The target is the ATP synthase epsilon chain from Verrucomicrobiota.

Target sequence: MLKLEIITPDAKVLSTEATQVVLPTELGEVGILTGHIPLVTKIVAGELKVVRESGDEFIAVDAGFAKVIGDTISVLTEAAIDVQAIDMAEVEAAQARAEEALRVAAEEGIDYEQLEQLEKNVQFLIAQKLSKSRRR

Starting minibinder sequence: GVVKEIRKLLKEIRKLLDEVIEDAEENDDYDEDVVAEIFDNVLEIFLIVLEAGFSPELEELLMEAIDLYRETVDVVTKVKAKKAAKKAKKKNQ

A model of the two together, with the target as the first chain:
Amino acid sequence: MLKLEIITPDAKVLSTEATQVVLPTELGEVGILTGHIPLVTKIVAGELKVVRESGDEFIAVDAGFAKVIGDTISVLTEAAIDVQAIDMAEVEAAQARAEEALRVAAEEGIDYEQLEQLEKNVQFLIAQKLSKSRRR
Amino acid sequence: GVVKEIRKLLKEIRKLLDEVIEDAEENDDYDEDVVAEIFDNVLEIFLIVLEAGFSPELEELLMEAIDLYRETVDVVTKVKAKKAAKKAKKKNQ
């Protein structure tokens, strides 16, 4: 069994077991099974798939990093949410607010670091929408 | 070098974790900005390891960073639990 831990800056740790984990990387989806060689990689905003005998679970993750050593997978990301817990109406409202904030910030000329963070927030909201819609 | 740079970041993480522990013990509280700074330092170590390439020594340093953040999460979780318990007692007065 693999042990999956997802670690975020708001001091949450999502911990679970799996037979396979599929990571969203820059090079595409990477499947991890027990006995995988050591790996450190960047992950992109997208869908992390947790495979179990009881069924698949999906977690929307923001961009970050993953480490695989032994049978432990550690994912460091700014945000993670169980796809079943996503409220599409709330995500669509948050996206509309974030896109408006981005438009206003661009017009008022706030610094590029703040603009980059707003763009990153929009990307994670889009990842949530796509993952939820694929799961109905 | 790379190892020295990572050890410098680990030292900063330990310093920040001491601040989180002290705040938790003395004030039953924690500063979210300090916790986020610990996370940012762990991310920087990830970047350094990714660019330098894996080695057993770099793996150990990265695992140490992750363990320090996990300890940070444990401290914060205890603070949140204490606050929830105090809130529940006040409701039951």
């Amino acid at each position: 069994m693999l042990k999956l831990e997802i670690i975020t800056p708001d001091a949450k740790v999502l911990s679970t077991e799996a037979t396979q984990v599929v990571l969203p990387t820059e090079l595409g989806e990477v499947g991890i099974l027990t006995g995988h060689i050591p790996l450190v990689t960047k992950i992109v905003a997208g869908e992390l798939k947790v495979v179990r005998e009881s069924g698949d679970e999906f977690i929307a993750v923001d961009a970050g990093f993953a480490k695989v050593i032994g049978d432990t997978i550690s994912v460091l990301t700014e945000a993670a949410i169980d796809v079943q817990a996503i409220d599409m109406a709330e995500v669509e409202a948050a996206q509309a607010r974030a896109e408006e904030a981005l438009r206003v910030a661009a017009e008022e000329g706030i610094d590029y670091e703040q603009l980059e963070q707003l763009e990153k927030n929009v990307q994670f909201l889009i990842a949530q929408k796509l993952s939820k819609s694929r799961r109905r | 070098g790379v190892v020295k740079e990572i050890r410098k970041l680990l030292k900063e993480i330990r310093k920040l974790l001491d601040e989180v522990i002290e705040d938790a013990e003395e004030n039953d509280d924690y500063d979210e900005d300090v916790v986020a700074e610990i996370f940012d330092n762990v991310l920087e170590i990830f970047l350094i390891v990714l660019e330098a390439g894996f080695s057993p020594e770099l793996e150990e340093l990265l695992m140490e960073a992750i363990d320090l953040y996990r300890e940070t999460v444990d401290v914060v979780t205890k603070v949140k639990a204490k606050k929830a318990a105090k809130k529940a007692k006040k409701k039951n007065q």

All structures and binding effects here are computed, and none has been tested experimentally.

## Candidate 1

With F54L/R70K in the binder, is binding tightened or loosened?

Prediction: Tightened considerably, by the look of it. In the binder's loop, Phe54 touches target Val40 and Ile69, whereas Leu54 lies along Pro38, Leu39 and Val40. On helix 3, Lys70 keeps arginine's salt bridge to target Glu5 and adds packing against Ile7. Either substitution could explain the gain, and both carry forward.

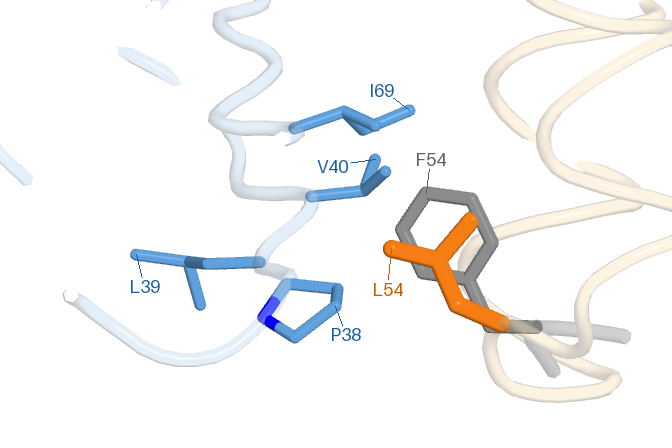
F54L beside target Pro38, Leu39, Val40 and Ile69, with the old side chain gray, the new one orange and target residues blue. Only one of the repeated predictions is pictured each time, with dashes for its possible hydrogen bonds; the text follows the consensus of the predictions, so the two can differ.

## Candidate 2

What verdict would you give L62F?

Prediction: Unfavourable; modelled binding falls sharply. On binder helix 3, Phe62 keeps leucine's contact with target Lys67 and reaches Val40, but binder Leu50 and Leu54 lose target Lys42 and Leu39, respectively. The bulkier ring may disturb neighbouring packing.

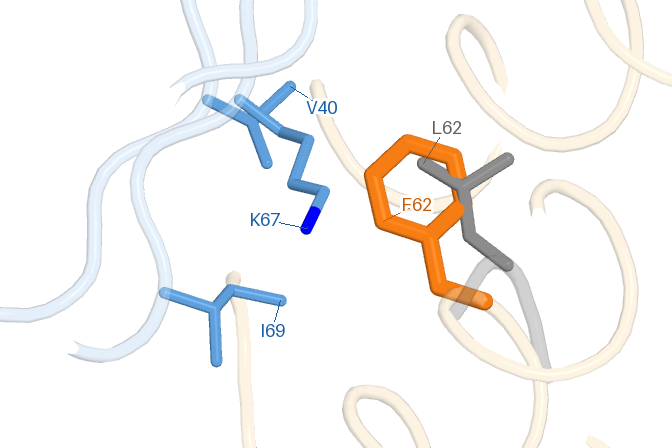
L62F beside target Val40, Lys67 and Ile69.

## Candidate 3

Is binding lost with K70E?

Prediction: No, it is roughly preserved. Binder Glu70 faces a like charge at target Glu5, but still touches Ile7 and forms a salt bridge with Lys12. The new pairing may offset the lost one. The binder keeps Lys70.

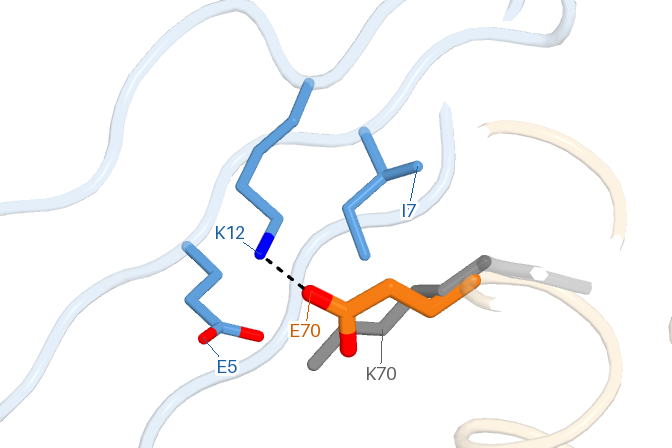
K70E beside target Glu5, Ile7 and Lys12.

## Candidate 4

Would dropping L62A from the panel mean missing a better binder?

Prediction: No, drop it; computed binding declines. Binder Ala62 has no stable contact with the target, and binder Ile66 also loses target Lys67. With phenylalanine faring badly too, leucine's intermediate size seems to suit this spot.

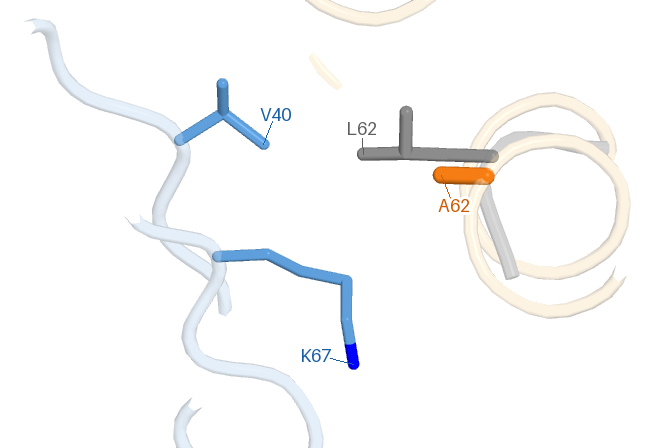
L62A beside target Val40 and Lys67.

## Candidate 5

Does L54K/L62R tighten or loosen binding?

Prediction: It appears to loosen it greatly. The binder trades leucines near target Pro38, Val40 and Lys67 for positive charges. No reliable pose emerges, but charge plausibly suits neither a hydrophobic patch nor a neighbouring lysine.

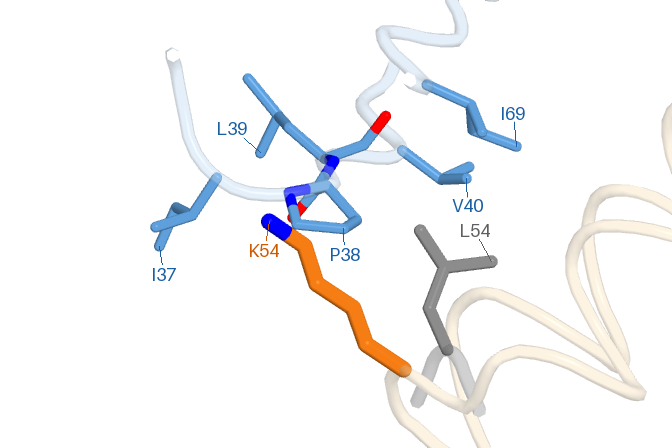
L54K laid onto the earlier design's pose, near target Pro38, Leu39 and Val40.

## Candidate 6

How would you judge F46V/K80A for binding?

Prediction: Unfavourable; expected binding drops steeply. Phe46, on binder helix 2, spans target Val40, Phe65, Lys67 and Leu76, while binder Lys80 only grazes target Asp10. Losing the ring seems the likelier cause, though the substitutions are not separated and the new pose is uncertain.

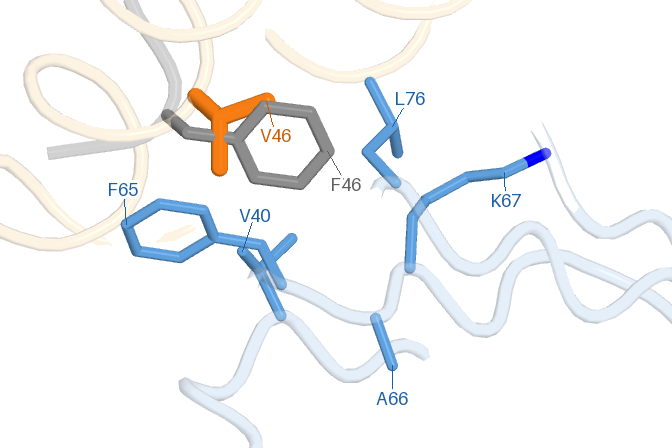
F46V beside target Val40, Phe65, Lys67 and Leu76.

## Candidate 7

Does F39Y cost any binding?

Prediction: No, modelled binding improves. On binder helix 2, Tyr39 keeps phenylalanine's contact with target Pro9 and also reaches Glu78, a polar neighbour that may suit its hydroxyl. F39Y joins the best design so far.

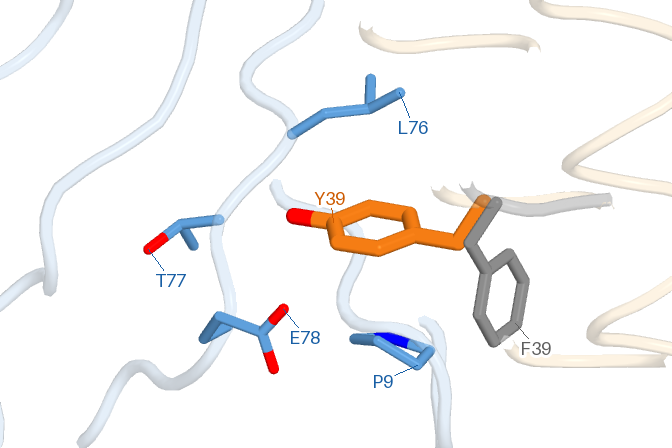
F39Y beside target Pro9, Leu76, Thr77 and Glu78.

## Candidate 8

Would skipping M63Y/V73Y mean overlooking a better binder?

Prediction: No, skip it; computed binding is far weaker. On binder helix 3, position 63 still touches target Ile69, while Tyr73 keeps target Ala11 and trades Pro9 for Lys12 and Val13. Binder Lys80 loses its salt bridge to target Asp10, so the larger rings may displace the helix.

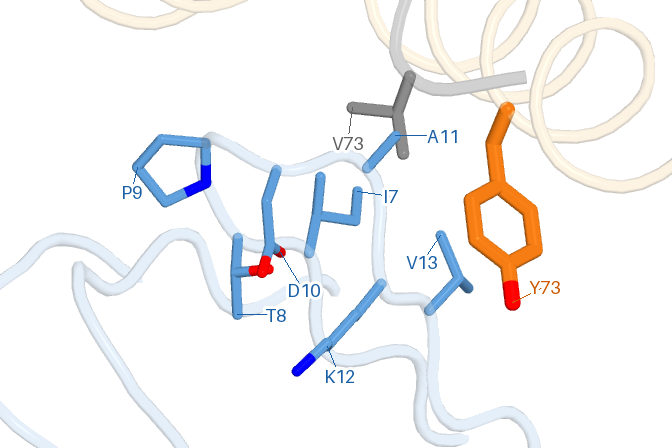
V73Y beside target Pro9, Ala11, Lys12 and Val13.

## Candidate 9

With E59V/V73S, is binding tighter or looser?

Prediction: Much looser, it seems. Beforehand, binder Glu59 rests against target Pro38 and Ile69, and binder Val73 against target Pro9 and Ala11. Small, polar serine may give up useful packing, but this candidate cannot be placed reliably enough to tell.

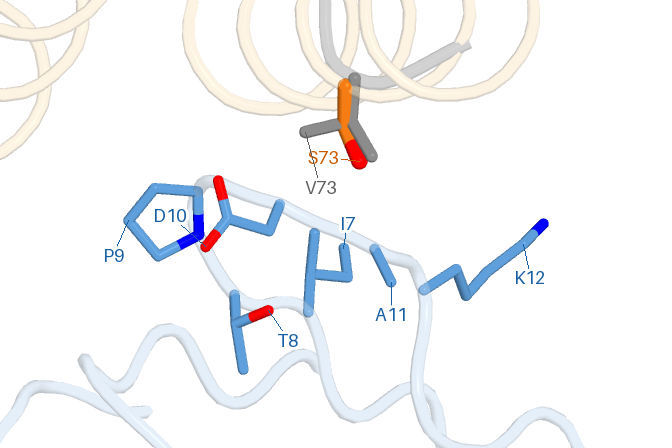
V73S laid onto the earlier design's pose, near target Pro9 and Ala11.

## Candidate 10

What is your verdict on L50D/I66R?

Prediction: Unfavourable; modelled binding falls a long way. Binder Leu50 meets target Val40 and Lys42, and binder Ile66 meets target Lys67 and Ser74. The replacements give no dependable pose; burying aspartate or bringing arginine near lysine could each be costly.

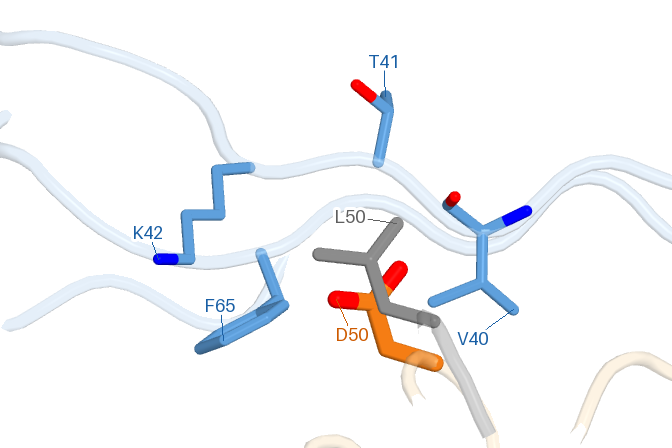
L50D beside target Val40, Lys42 and Phe65.

## Candidate 11

Is binding lost with L43M/K70I?

Prediction: Yes, expected binding declines. On binder helix 2, Met43 keeps target Phe65 and adds Leu76. Binder Ile70 retains target Ile7 but cannot pair with Glu5. The missing salt bridge may matter, though methionine could also contribute.

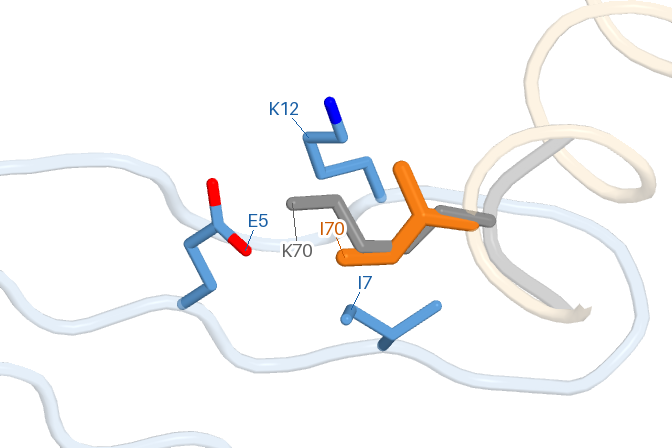
K70I beside target Glu5, Ile7 and Lys12.

## Candidate 12

Would leaving out L47W mean missing a better binder?

Prediction: No, it is expected to bind about the same. On binder helix 2, Trp47 keeps leucine's contact with target Phe65 and extends to Lys42. Contacts elsewhere come and go, perhaps cancelling out, and the substitution is not kept.

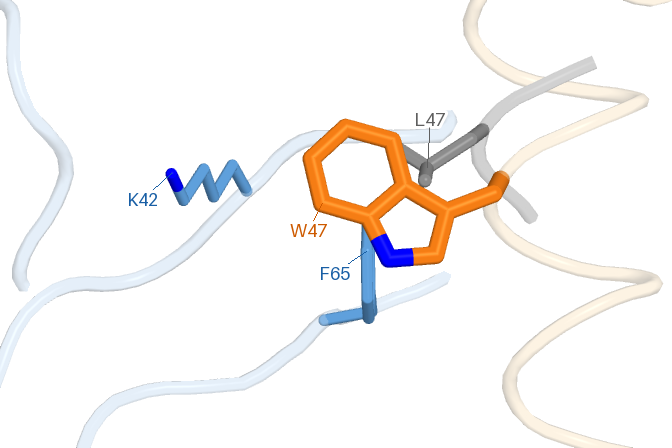
L47W beside target Lys42 and Phe65.

## Candidate 13

Is binding tightened or loosened by L62P/K70R?

Prediction: Greatly loosened, apparently. Binder Pro62 touches target Lys67, which leucine only brushes in the best design so far, but proline may distort helix 3. Binder Arg70 keeps the bridge to target Glu5 while losing Ile7. Either change could be responsible.

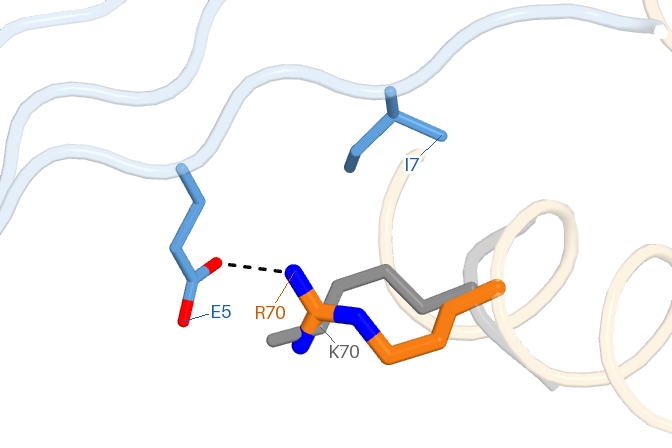
K70R beside target Glu5 and Ile7.

## Candidate 14

What verdict would you give Y39F/L47P?

Prediction: Favourable; computed binding goes up. Binder Phe39 gives up target Glu78 and settles across Ile7, Thr8, Pro9, Leu76 and Thr77, while binder Pro47 keeps leucine's contact with target Phe65. Since tyrosine is preferred alongside binder Leu47, proline may reshape helix 2 in a way that seats phenylalanine better. Both substitutions carry forward.

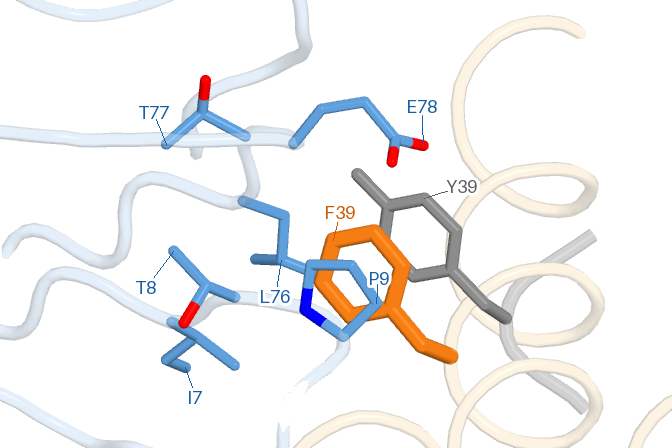
Y39F beside target Ile7, Thr8, Pro9, Leu76, Thr77 and Glu78.

## Candidate 15

Does L50H/K70F cost any binding?

Prediction: Yes, modelled binding declines sharply. Binder His50 loses target Thr41 and sets a more polar ring against hydrophobic Val40 and Phe65. Binder Phe70 touches target Glu5, Ile7 and Val13 but forms no salt bridge. Both changes plausibly hurt.

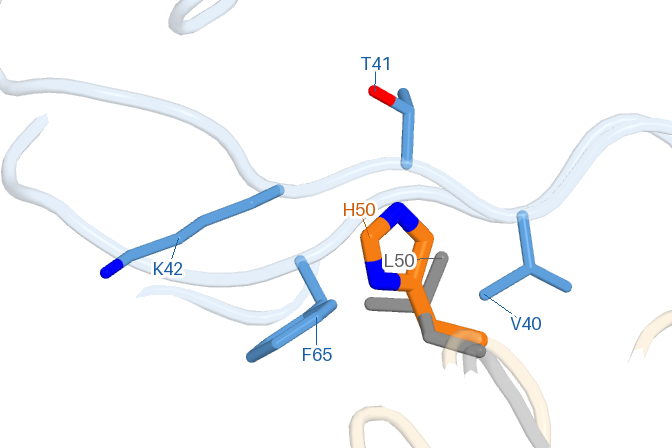
L50H beside target Val40, Thr41 and Phe65.

## Candidate 16

If F39Y/K70V leaves the panel, is a better binder missed?

Prediction: No, let it go; expected binding declines. Binder Tyr39 hydrogen-bonds to the backbone of target Pro9 but loses phenylalanine's broad packing. Binder Val70 exchanges the bridge to target Glu5 for contact with Ile7. Tyrosine's earlier benefit may depend on its surroundings, or be masked by valine.

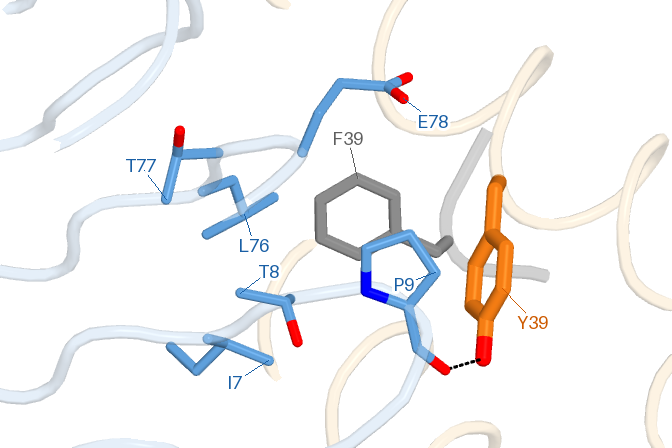
F39Y beside target Ile7, Pro9 and Leu76.

## Candidate 17

With V42Y/L43K, does binding tighten or loosen?

Prediction: It loosens markedly, by the look of it. On binder helix 2, Tyr42 loses valine's hold on target Leu76. Binder Lys43 leaves target Phe65 and Leu76 for a salt bridge with Glu78, which seemingly cannot repay the lost hydrophobic packing.

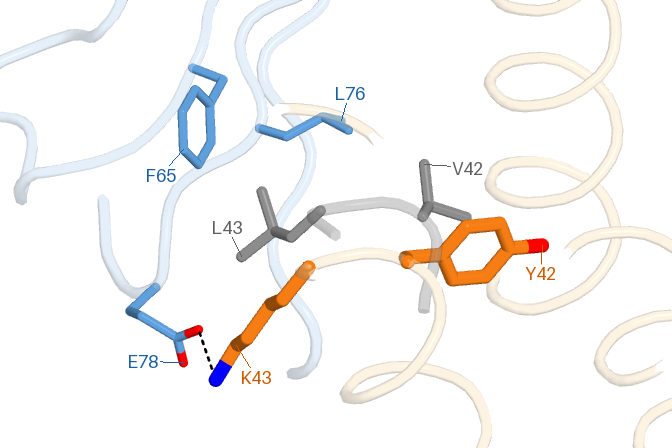
V42Y/L43K beside target Phe65, Leu76 and Glu78.

## Candidate 18

How would you judge F39H/V76W?

Prediction: Unfavourable; computed binding drops heavily. Of phenylalanine's contacts, binder His39 retains only target Pro9. On binder helix 3, Trp76 keeps target Ala11 and adds Asp10. Histidine's reduced packing is a plausible cause, although tryptophan's bulk may share the blame.

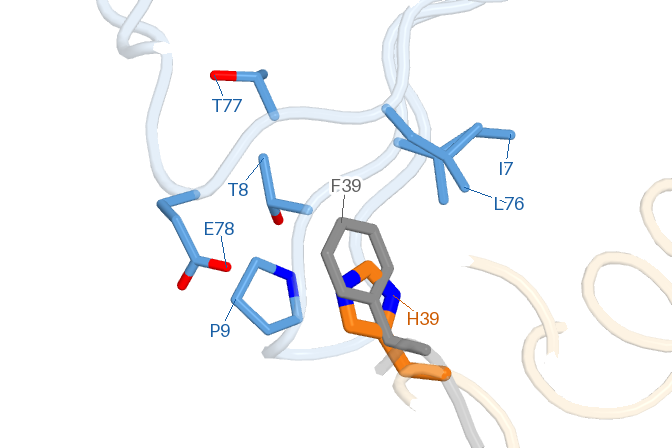
F39H beside target Ile7, Pro9 and Leu76.

## Candidate 19

Is binding lost with L43M alone?

Prediction: Yes, modelled binding declines. Binder Met43 touches target Phe65 and Leu76 just as leucine does, so its own contacts do not explain the result. Binder Phe39 loses target Ile7 and Thr8, suggesting an indirect effect.

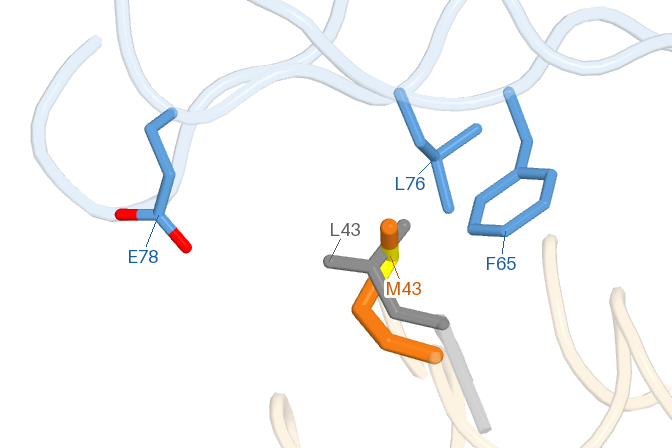
L43M beside target Phe65, Leu76 and Glu78.

## What does this target want from a binder?

The best design overall is candidate 14, which carries L47P/F54L/R70K relative to the start and is predicted to bind far better.

Final sequence: GVVKEIRKLLKEIRKLLDEVIEDAEENDDYDEDVVAEIFDNVLEIFPIVLEAGLSPELEELLMEAIDLYKETVDVVTKVKAKKAAKKAKKKNQ

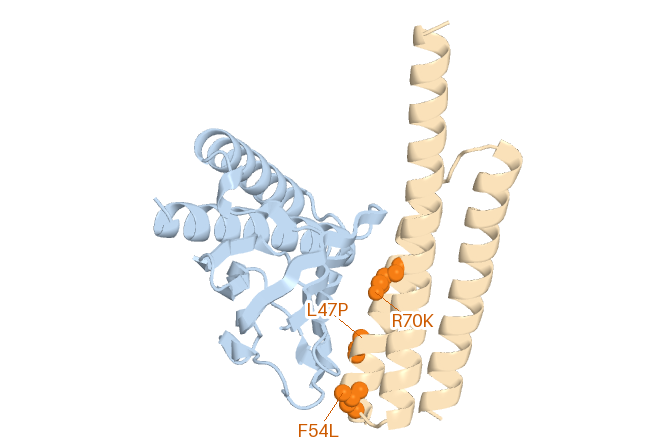
The final complex, with the target pale blue, the binder pale orange and the L47P/F54L/R70K side chains as orange spheres.

The predictions favour a hydrophobic face on binder helix 2. Phe39 covers the target's Pro9 region, while binder Val42, Leu43, Phe46 and Leu50 cover target Val40, Phe65 and Leu76. Binder position 47 accepts leucine or tryptophan, and the best combination pairs Pro47 with Phe39. In the loop, Leu54, favoured together with Lys70, extends the packing to target Pro38 and Leu39.

On binder helix 3, the predictions favour medium-sized Leu62 near target Lys67, compact Val73 against target Ala11, and a salt-bridging residue at 70, with lysine and glutamate about equal. Binder Tyr69, never varied, hydrogen-bonds to the target backbone at Thr8, Pro9 and Ala11.

The predictions disfavour candidates that put charged or polar side chains on the hydrophobic face, shrink binder Phe46, resize Leu62 or leave position 70 uncharged, though much of that evidence comes from paired substitutions.